Student: The target is a DUF4251 domain-containing protein from Flavobacteriales.

Target sequence: MKKSKMLILFLLCFTVSIGFSQEKTRRQIKAEQKIQKQKEVEKLIDSREFQFVARNSNSQSFRMIDLTLNPNFVKFKPDFIKSDMPFFGRGYSGLGYTSDTGLKFEGKPEKYNTKLSNKEYQIKVSVKGQNDFFDLTLLVSFDGSGILTINSNNRAPITYFGEIMPIKEDKKE

Starting binder: DETLFEMMRRLANAQQDLQRAKERGPNSSRFRSRLRKVARDAARVKRKIRKSDDDYDQLQQQANQLQKQVERLLRD

Here is the predicted structure of the unmutated complex.
């Protein structure tokens, strides 16, 4: 009458032990993947040829907005930066409150600066557009996650959350 | 030793927590405790900001705004 309950308790202890062993193996795999990812991120940043792809934005109203179905990139190249990001917030100088105009700009990078801190990269660069001047600050963690802030004279500052990755050769042309 | 990236992520998470609390409404369980946590997270970020670094000015303004929103919601 008690032997089956003792067997069940014994089996529970055994399954817990197996779980601990699997967790250690997964921890080792995660550590190796983290190191490899950091090396990939460093290589992208050092190349000065990568894109930032946004997943969300934090508008001035403190709402997180999902961007995964929109144009949502900034391409960084040594001689050329191109942005096609949605804008949500108050525009100045007649831009209105709309995403129709977006943050579409391109131009030569000016004052491109990369700073490596203890655990993050900070990339600062300015780009002159046709009628505006854009200051970009991109923070990149070792796992490739990114935070991009774009300031301009014609719009309230906006922050995007996403990641960096290799530029994909875009060719629907 | 928290970086600017980590502080910005922490503040963004607190902003998201505030938005979720507002969507659940003042009648949801733990509404006030969630708001108080948001305020503590913002205060934690502000304590780690060094005033001599211009990169932190926008972060401090965002943290202040978050605290003000919590204070207003807790009065209601």
């Amino acid at each position: 009458m008690k032997k089956s309950k003792m067997l069940i308790l014994f089996l529970l202890c055994f399954t817990v032990s197996i779980g601990f062993s699997q967790e250690k193996t997964r921890r080792q795999i995660k550590a190796e993947q983290k190191i490899q990812k950091q090396k990939e991120v460093e290589k992208l940043i050092d190349s000065r040829e990568f894109q930032f792809v946004a997943r969300n934005s934090n508008s001035q109203s403190f709402r997180m907005i999902d961007l995964t179905l929109n144009p949502n990139f900034v391409k960084f190249k040594p001689d050329f930066i191109k942005s096609d990001m949605p804008f949500f917030g108050r525009g100045y100088s007649g831009l209105g409150y709309t995403s129709d105009t977006g943050l579409k700009f391109e131009g030569k990078p000016e004052k491109y600066n990369t700073k490596l801190s203890n655990k993050e990269y900070q990339i600062k660069v300015s780009v002159k557009g046709q009628n505006d001047f854009f200051d970009l600050t991109l923070l990149v963690s070792f796992d490739g996650s990114g935070i991009l802030t774009i300031n301009s004279n014609n719009r309230a500052p906006i922050t995007y959350f996403g990641e960096i990755m290799p530029i994909k050769e875009d060719k629907k042309e | 030793d928290e970086t600017l990236f980590e502080m910005m992520r922490r503040l963004a998470n607190a902003q998201q927590d505030l938005q979720r609390a507002k969507e659940r409404g003042p009648n949801s369980s733990r509404f006030r405790s969630r708001l108080r946590k948001v305020a503590r997270d913002a205060a934690r970020v502000k304590r780690k900001i060094r005033k001599s670094d211009d990169d932190y000015d926008q972060l401090q303004q965002q943290a202040n705004q978050l605290q003000k929103q919590v204070e207003r919601l807790l009065r209601d």

Tutor: All structures and outcomes here are computed predictions, and none is confirmed by experiment.

Student: How would you tag the p.Thr3Arg/p.Phe5Asn variant: better, worse or tie?

Tutor: Worse, by prediction. The edits put a positive charge in the binder's opening loop and remove an aromatic ring from helix 1. Neither design settles into a reliable pose, so contacts cannot explain the result. The starting binder remains the reference, our best so far.

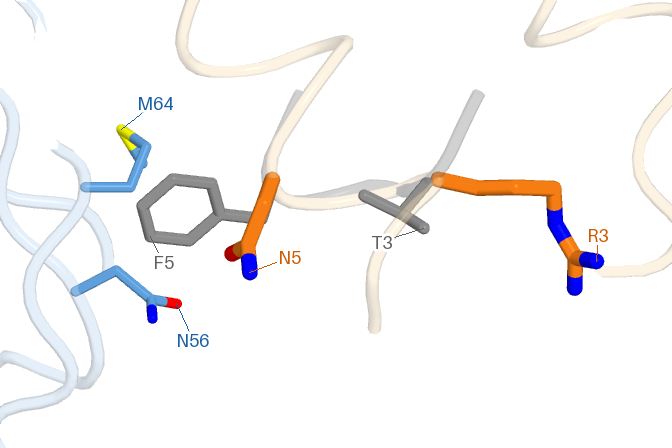
The p.Thr3Arg/p.Phe5Asn sites near target Asn56 and Met64, with the old binder laid onto the new pose, old side chains gray, new ones orange and target residues blue. Dashes in these pictures mark polar contacts in a single prediction; the text counts only contacts that most of the models share.

Student: Does p.Gln15Met damage binding?

Tutor: It doesn't; predicted binding improves. A credible pose emerges, with Met15 in helix 1 resting against target Asn58 and Phe62. A flexible, nonpolar side chain plausibly suits that aromatic ring better than a polar amide does. This becomes the reference.

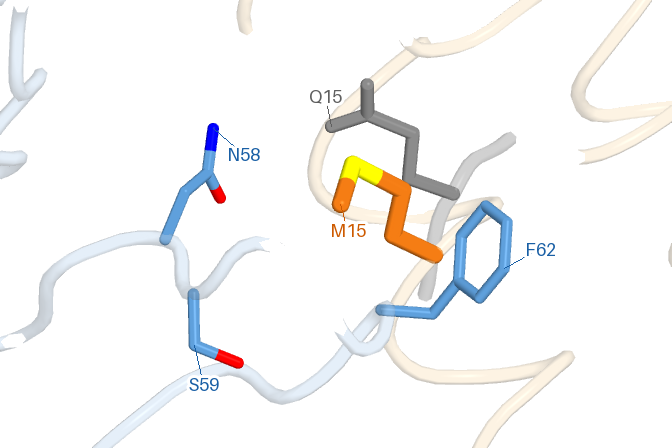
The p.Gln15Met edit beside target Asn58, Ser59 and Phe62.

Student: How does p.Met15Arg/p.Gln16Glu/p.Glu23Lys compare with the reference?

Tutor: It probably underperforms, by a wide margin. The model can no longer place the binder with confidence. Met15 lay against target Asn58 and Phe62, and Gln16 against target Met64, while Glu23 had no lasting contact. Bringing charges to a largely nonpolar patch is a likely cost.

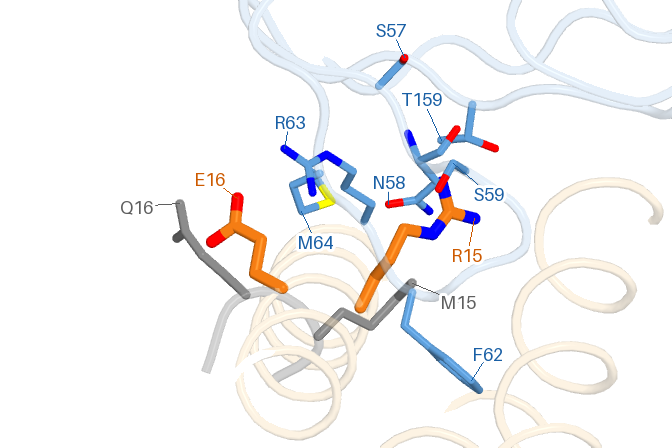
The p.Met15Arg/p.Gln16Glu edits laid onto the earlier pose, near target Asn58, Phe62 and Met64.

Student: Is p.Thr3Ser/p.Ala12Arg/p.Gln58His an upgrade?

Tutor: Yes, a large predicted upgrade. Ser3 hydrogen-bonds to target Glu120, which threonine only leaned on. Arg12 keeps alanine's partners, target Met64 and Phe161, perhaps covering them with its long stem. In helix 3, His58 retains the contact with target Asn151, adds a hydrogen bond to it and reaches Pro157. The credit can't be divided, and all three edits carry forward.

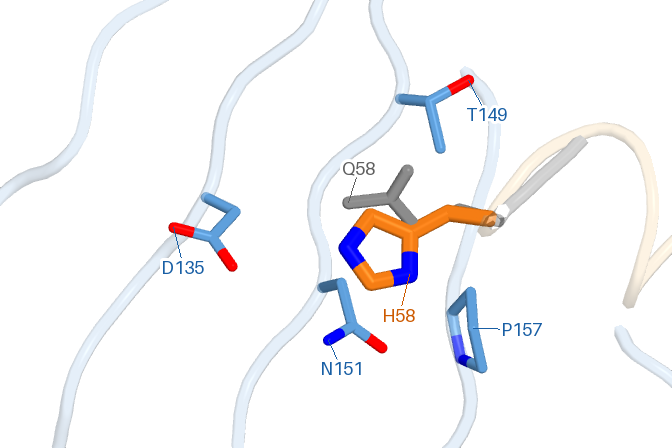
The p.Gln58His edit among target Asp135, Thr149, Asn151 and Pro157.

Student: Better, worse or tie for p.Phe5Tyr/p.Gln16Met?

Tutor: Much worse, as modelled. Phe5 nestles among target Glu120, Leu139, Val140, Ser141, Ser145, Gly146 and Ile147. Tyrosine keeps the backbone hydrogen bond to Glu120 but loses the packing against Glu120 and Leu139 through Ser141, suggesting its hydroxyl fits poorly. Ser3's hydrogen bond goes too. Met16 still meets target Met64, though it may share the blame.

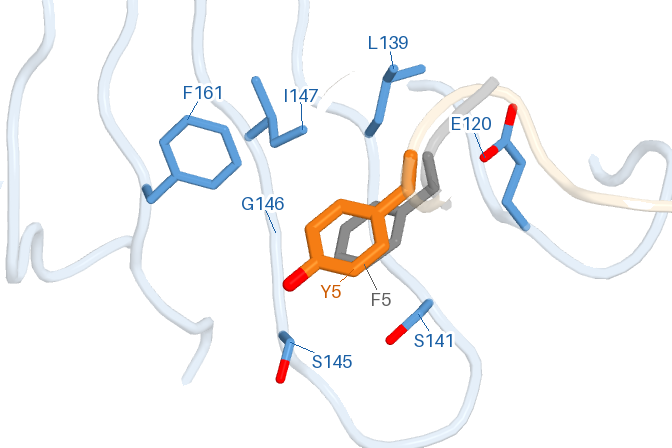
The p.Phe5Tyr edit near target Glu120, Leu139, Ser145 and Ile147.

Student: Does p.Lys22Met/p.Gln65Asp hurt binding?

Tutor: It does; binding is predicted to suffer. Met22 in helix 1 reaches target Phe62, where lysine had no stable partner, and position 65 in helix 3 stays unengaged. The contacts don't explain the decline, although aspartate generally supports helices poorly.

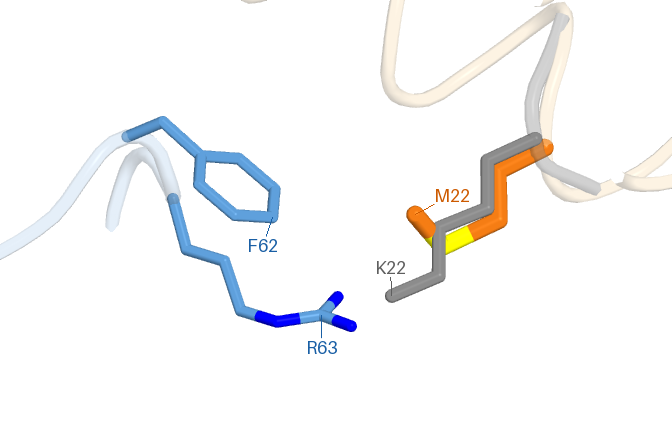
The p.Lys22Met edit near target Phe62 and Arg63, with the old binder laid onto the new pose.

Student: How does p.Lys48Leu/p.Asp55Gly/p.Tyr56Leu fare against the reference?

Tutor: It probably falls short. In the loop before helix 3, Tyr56 hydrogen-bonds to target Gln122 and lies across Gln122, Thr137 and Leu139; leucine keeps only Thr137. Gly55 loses aspartate's backbone hydrogen bond to target Lys124, and Leu48 in helix 2 drops a faint contact with target Asn118. His58 gains target Thr149 but loses its hydrogen bond. A loosened loop seems the likeliest cause.

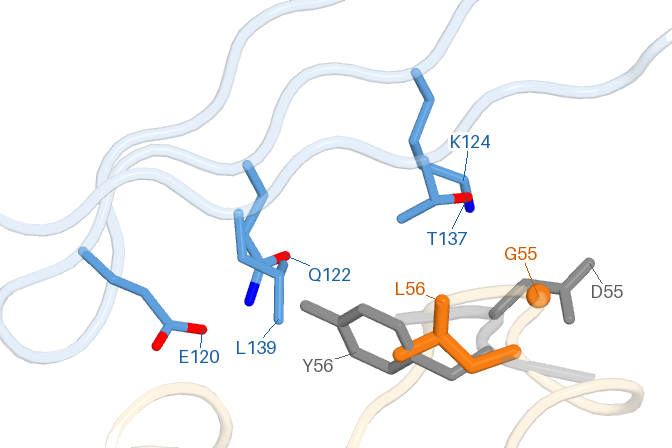
The p.Asp55Gly/p.Tyr56Leu edits near target Gln122, Lys124, Thr137 and Leu139.

Student: Would p.Lys22Met/p.Leu66Val be an upgrade?

Tutor: Yes, a predicted upgrade. Met22 again reaches target Phe62. In helix 3, Val66 keeps leucine's contact with that ring and adds target Ser61. Binder Gln62 shifts its hydrogen bonding from the target backbone at Pro157 to that at Asn58 and Ser59. The shorter valine may let the helix settle differently. Both edits join the reference, and Met22's mixed showing suggests its companions matter.

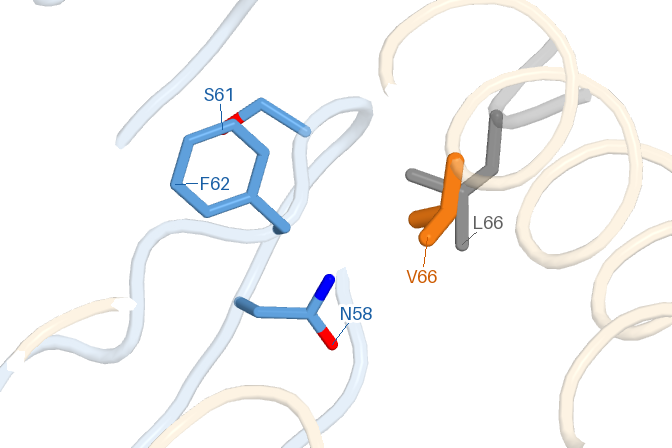
The p.Leu66Val edit beside target Asn58, Ser61 and Phe62.

Student: Which tag fits p.Leu4Tyr/p.Arg12His?

Tutor: Worse, and the predicted drop is large. Leu4 in helix 1 sits on target Leu139; tyrosine contacts Glu120 instead, also bonding to it through the backbone. His12 still meets target Met64 and Phe161. Phe5 loses target Glu120 and Val140, and Arg9 its hydrogen bond to target Ser145, so the bulkier ring may displace the start of the helix.

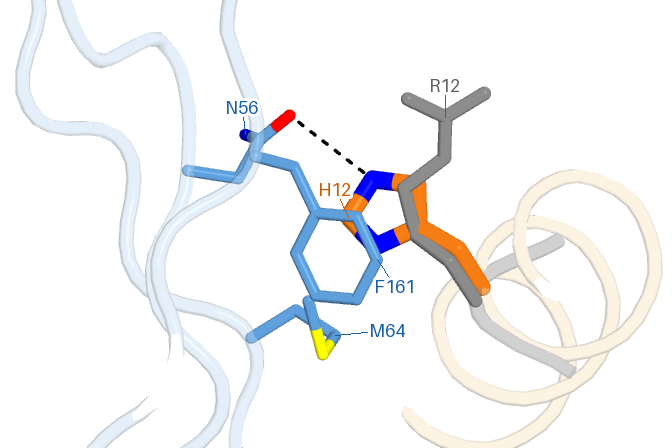
The p.Arg12His edit near target Asn56, Met64 and Phe161.

Student: Is binding damaged by p.Leu4Phe/p.Val70Leu?

Tutor: It is; predicted binding suffers badly. Phe4 gains a backbone hydrogen bond to target Glu120 but leaves Leu139, and Phe5 loses its packing against Glu120, Leu139 and Val140. Leu70 in helix 3 touches target Phe62 as valine did. Again, a ring at position 4 appears to unseat its neighbour.

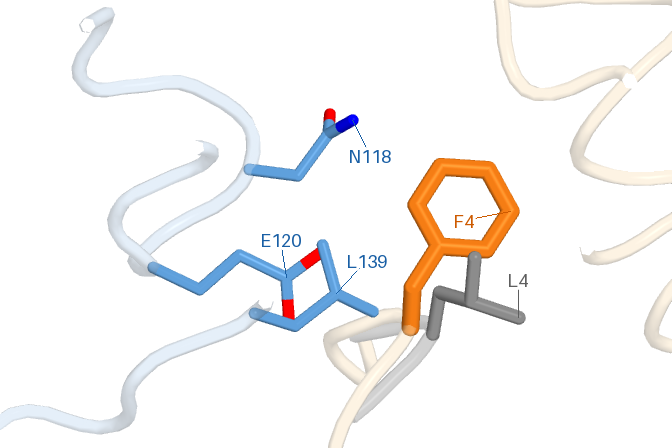
The p.Leu4Phe edit near target Asn118, Glu120 and Leu139.

Student: Where does p.Leu4Gln/p.Gln16Phe/p.Lys48Ser stand against the reference?

Tutor: Probably far below it. No dependable pose remains. The edits put a polar group where Leu4 met target Leu139, a bulky ring where Gln16 met target Met64, and a short side chain where Lys48 grazed target Asn118. The first two alter firmer contacts and seem likelier culprits.

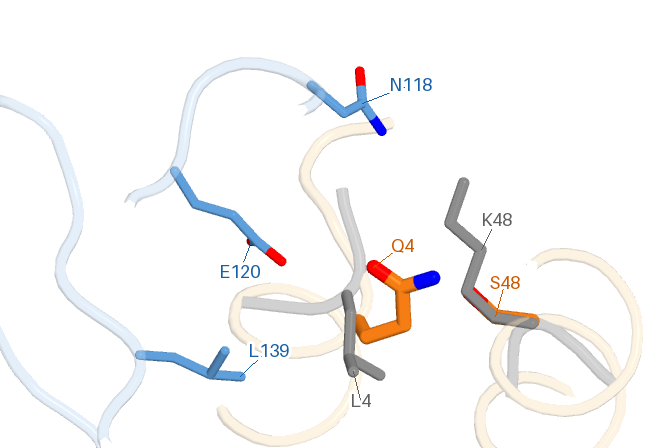
The p.Leu4Gln/p.Lys48Ser edits laid onto the earlier pose, near target Asn118, Glu120 and Leu139.

Student: Does p.Arg12Gln/p.Gln16His count as an upgrade?

Tutor: No, a steep predicted downgrade. The binder's placement becomes uncertain. Arg12 and Gln16, a helical turn apart, both lay against target Met64, with Arg12 also on Phe161. Changing both may disrupt how they jointly cover that patch.

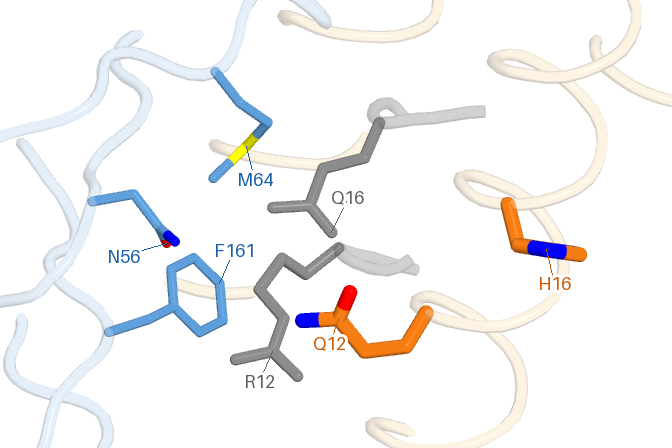
The p.Arg12Gln/p.Gln16His edits laid onto the earlier pose, near target Asn56, Met64 and Phe161.

Student: What tag does p.Met8Val get?

Tutor: Far worse, in the prediction. Val8 in helix 1 keeps methionine's contact with target Ile147 and even adds Phe161. Yet Met22 leaves target Phe62, and binder Gln62 loses its bonds to the target backbone. Short, branched valine may shift the whole binder, so a local gain can mislead.

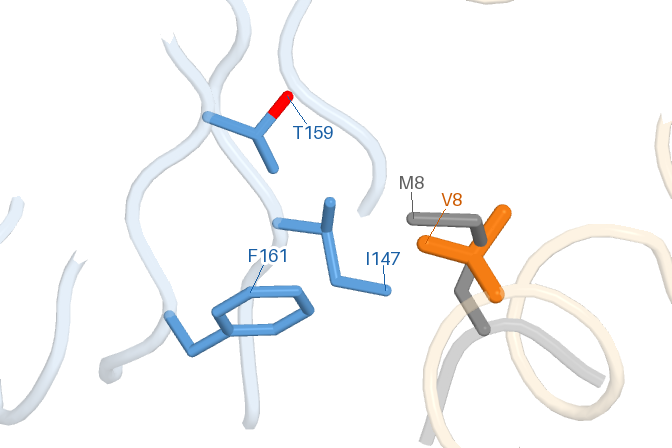
The p.Met8Val edit beside target Ile147, Thr159 and Phe161.

Student: Does p.Asp1Glu/p.Arg12His/p.Tyr56Val harm binding?

Tutor: It does; modelled binding falls sharply. Glu1 only brushes target Asn118, as aspartate did. His12 keeps target Met64 and Phe161 and adds hydrogen bonds to target Asn56 and Asn58. But Val56 keeps only target Thr137, giving up Gln122 and Leu139, while Met15, Met22 and His58 each lose an interaction. The new bonds apparently can't offset those losses.

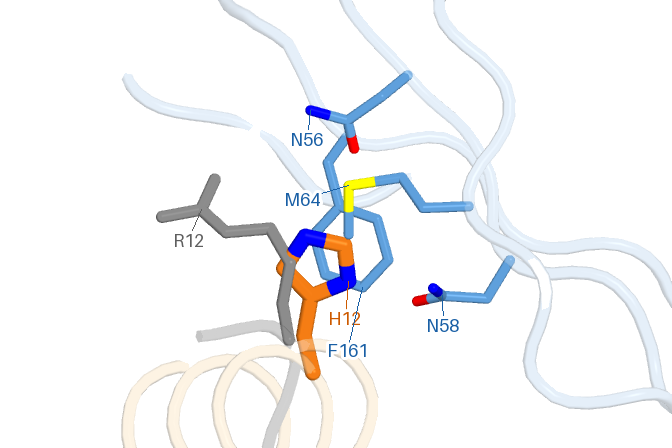
The p.Arg12His edit among target Asn56, Asn58, Met64 and Phe161.

Student: How does p.Met8Asn/p.Gln16Met measure up?

Tutor: It probably trails the reference badly. The model finds no convincing pose. Met8 lay on target Ile147, a nonpolar surface that should suit short, polar asparagine poorly. Gln16's contact with target Met64 is also at stake, so the causes can't be separated.

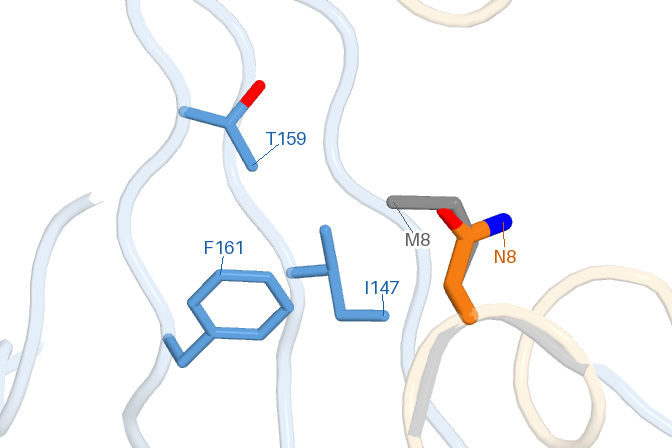
The p.Met8Asn edit near target Ile147, Thr159 and Phe161.

Student: Is p.Leu4Arg/p.Phe5Met/p.Gln62Trp an upgrade?

Tutor: No, a major predicted downgrade. Arg4 keeps target Leu139, forms a salt bridge with Glu120 and hydrogen-bonds to Gln122. Met5 retains most of phenylalanine's partners, losing target Ser145. In helix 3, Trp62 trades glutamine's hydrogen bonds for packing against target Pro157 and Thr159, while Val66 leaves target Ser61 and Phe62. Tryptophan's bulk may push that helix away, though any of the edits could contribute.

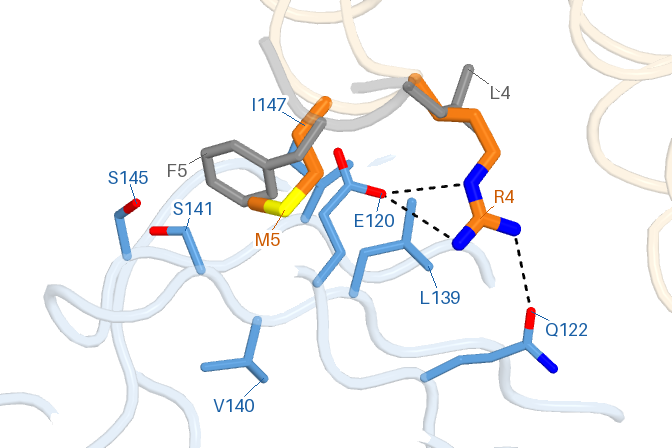
The p.Leu4Arg/p.Phe5Met edits near target Glu120, Gln122, Leu139 and Ile147.

Student: Better, worse or tie for p.Gln62Ile/p.Gln69Glu?

Tutor: Better, as computed. Ile62 gives up hydrogen bonds to target Asn58, Ser59 and Thr159, but fits against Ser59, Pro157, Ile158 and Thr159. Further along helix 3, Glu69 keeps glutamine's contacts with target Ser61 and Phe62 and adds a hydrogen bond to Ser61. Met8, Met15 and Met22 also gain contacts. Compact nonpolar packing may suit position 62, though Glu69 could share the credit. Both edits are kept.

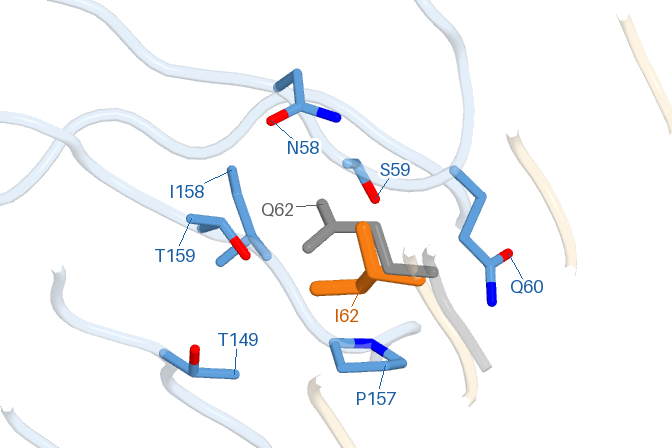
The p.Gln62Ile edit among target Ser59, Pro157, Ile158 and Thr159.

Student: Which design is best overall?

Tutor: That last variant, which has a confident modelled interface and is predicted to bind far better than the start. It carries p.Thr3Ser/p.Ala12Arg/p.Gln15Met/p.Lys22Met/p.Gln58His/p.Gln62Ile/p.Leu66Val/p.Gln69Glu.

Final binder: DESLFEMMRRLRNAMQDLQRAMERGPNSSRFRSRLRKVARDAARVKRKIRKSDDDYDHLQQIANQVQKEVERLLRD

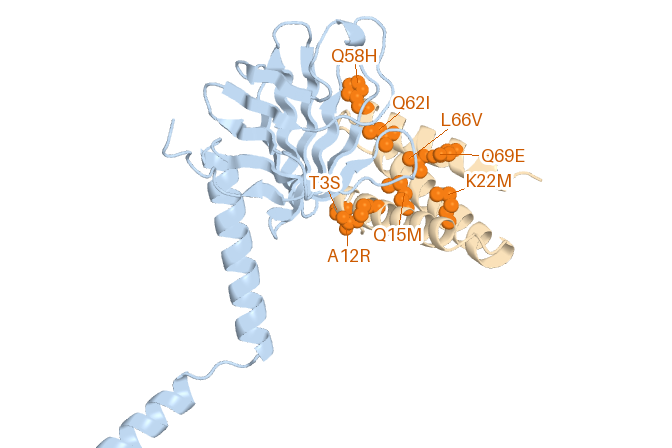
The whole final complex, with the target pale blue, the binder pale orange and side chains that differ from the start as orange spheres.

Student: So what does this target want from a binder?

Tutor: The predictions favor nonpolar side chains of the right shape. Binder Leu4, Phe5 and Met8 cover the target strands around Leu139 and Ile147. Met15, Leu18, Met22, Val66 and Val70 gather around target Phe62, Arg12 and Gln16 cover target Met64, and compact Ile62 fits beside target Pro157.

Polar links complete the modelled interface, from binder to target: Ser3 to Glu120, Tyr56 to Gln122, His58 to Asn151 and Glu69 to Ser61, with salt bridges from Arg9 to Asp143 and Asp54 to Lys115.

On the binder, the predictions argue against rings or polar groups at position 4, replacing Phe5 or Gln16, shortening Met8 or Tyr56, charge at 15 and great bulk at 62. Only the effects of p.Gln15Met and p.Met8Val are seen alone, so the rest is inferred from combinations. Above all, avoid gaining a local contact at the cost of packing elsewhere.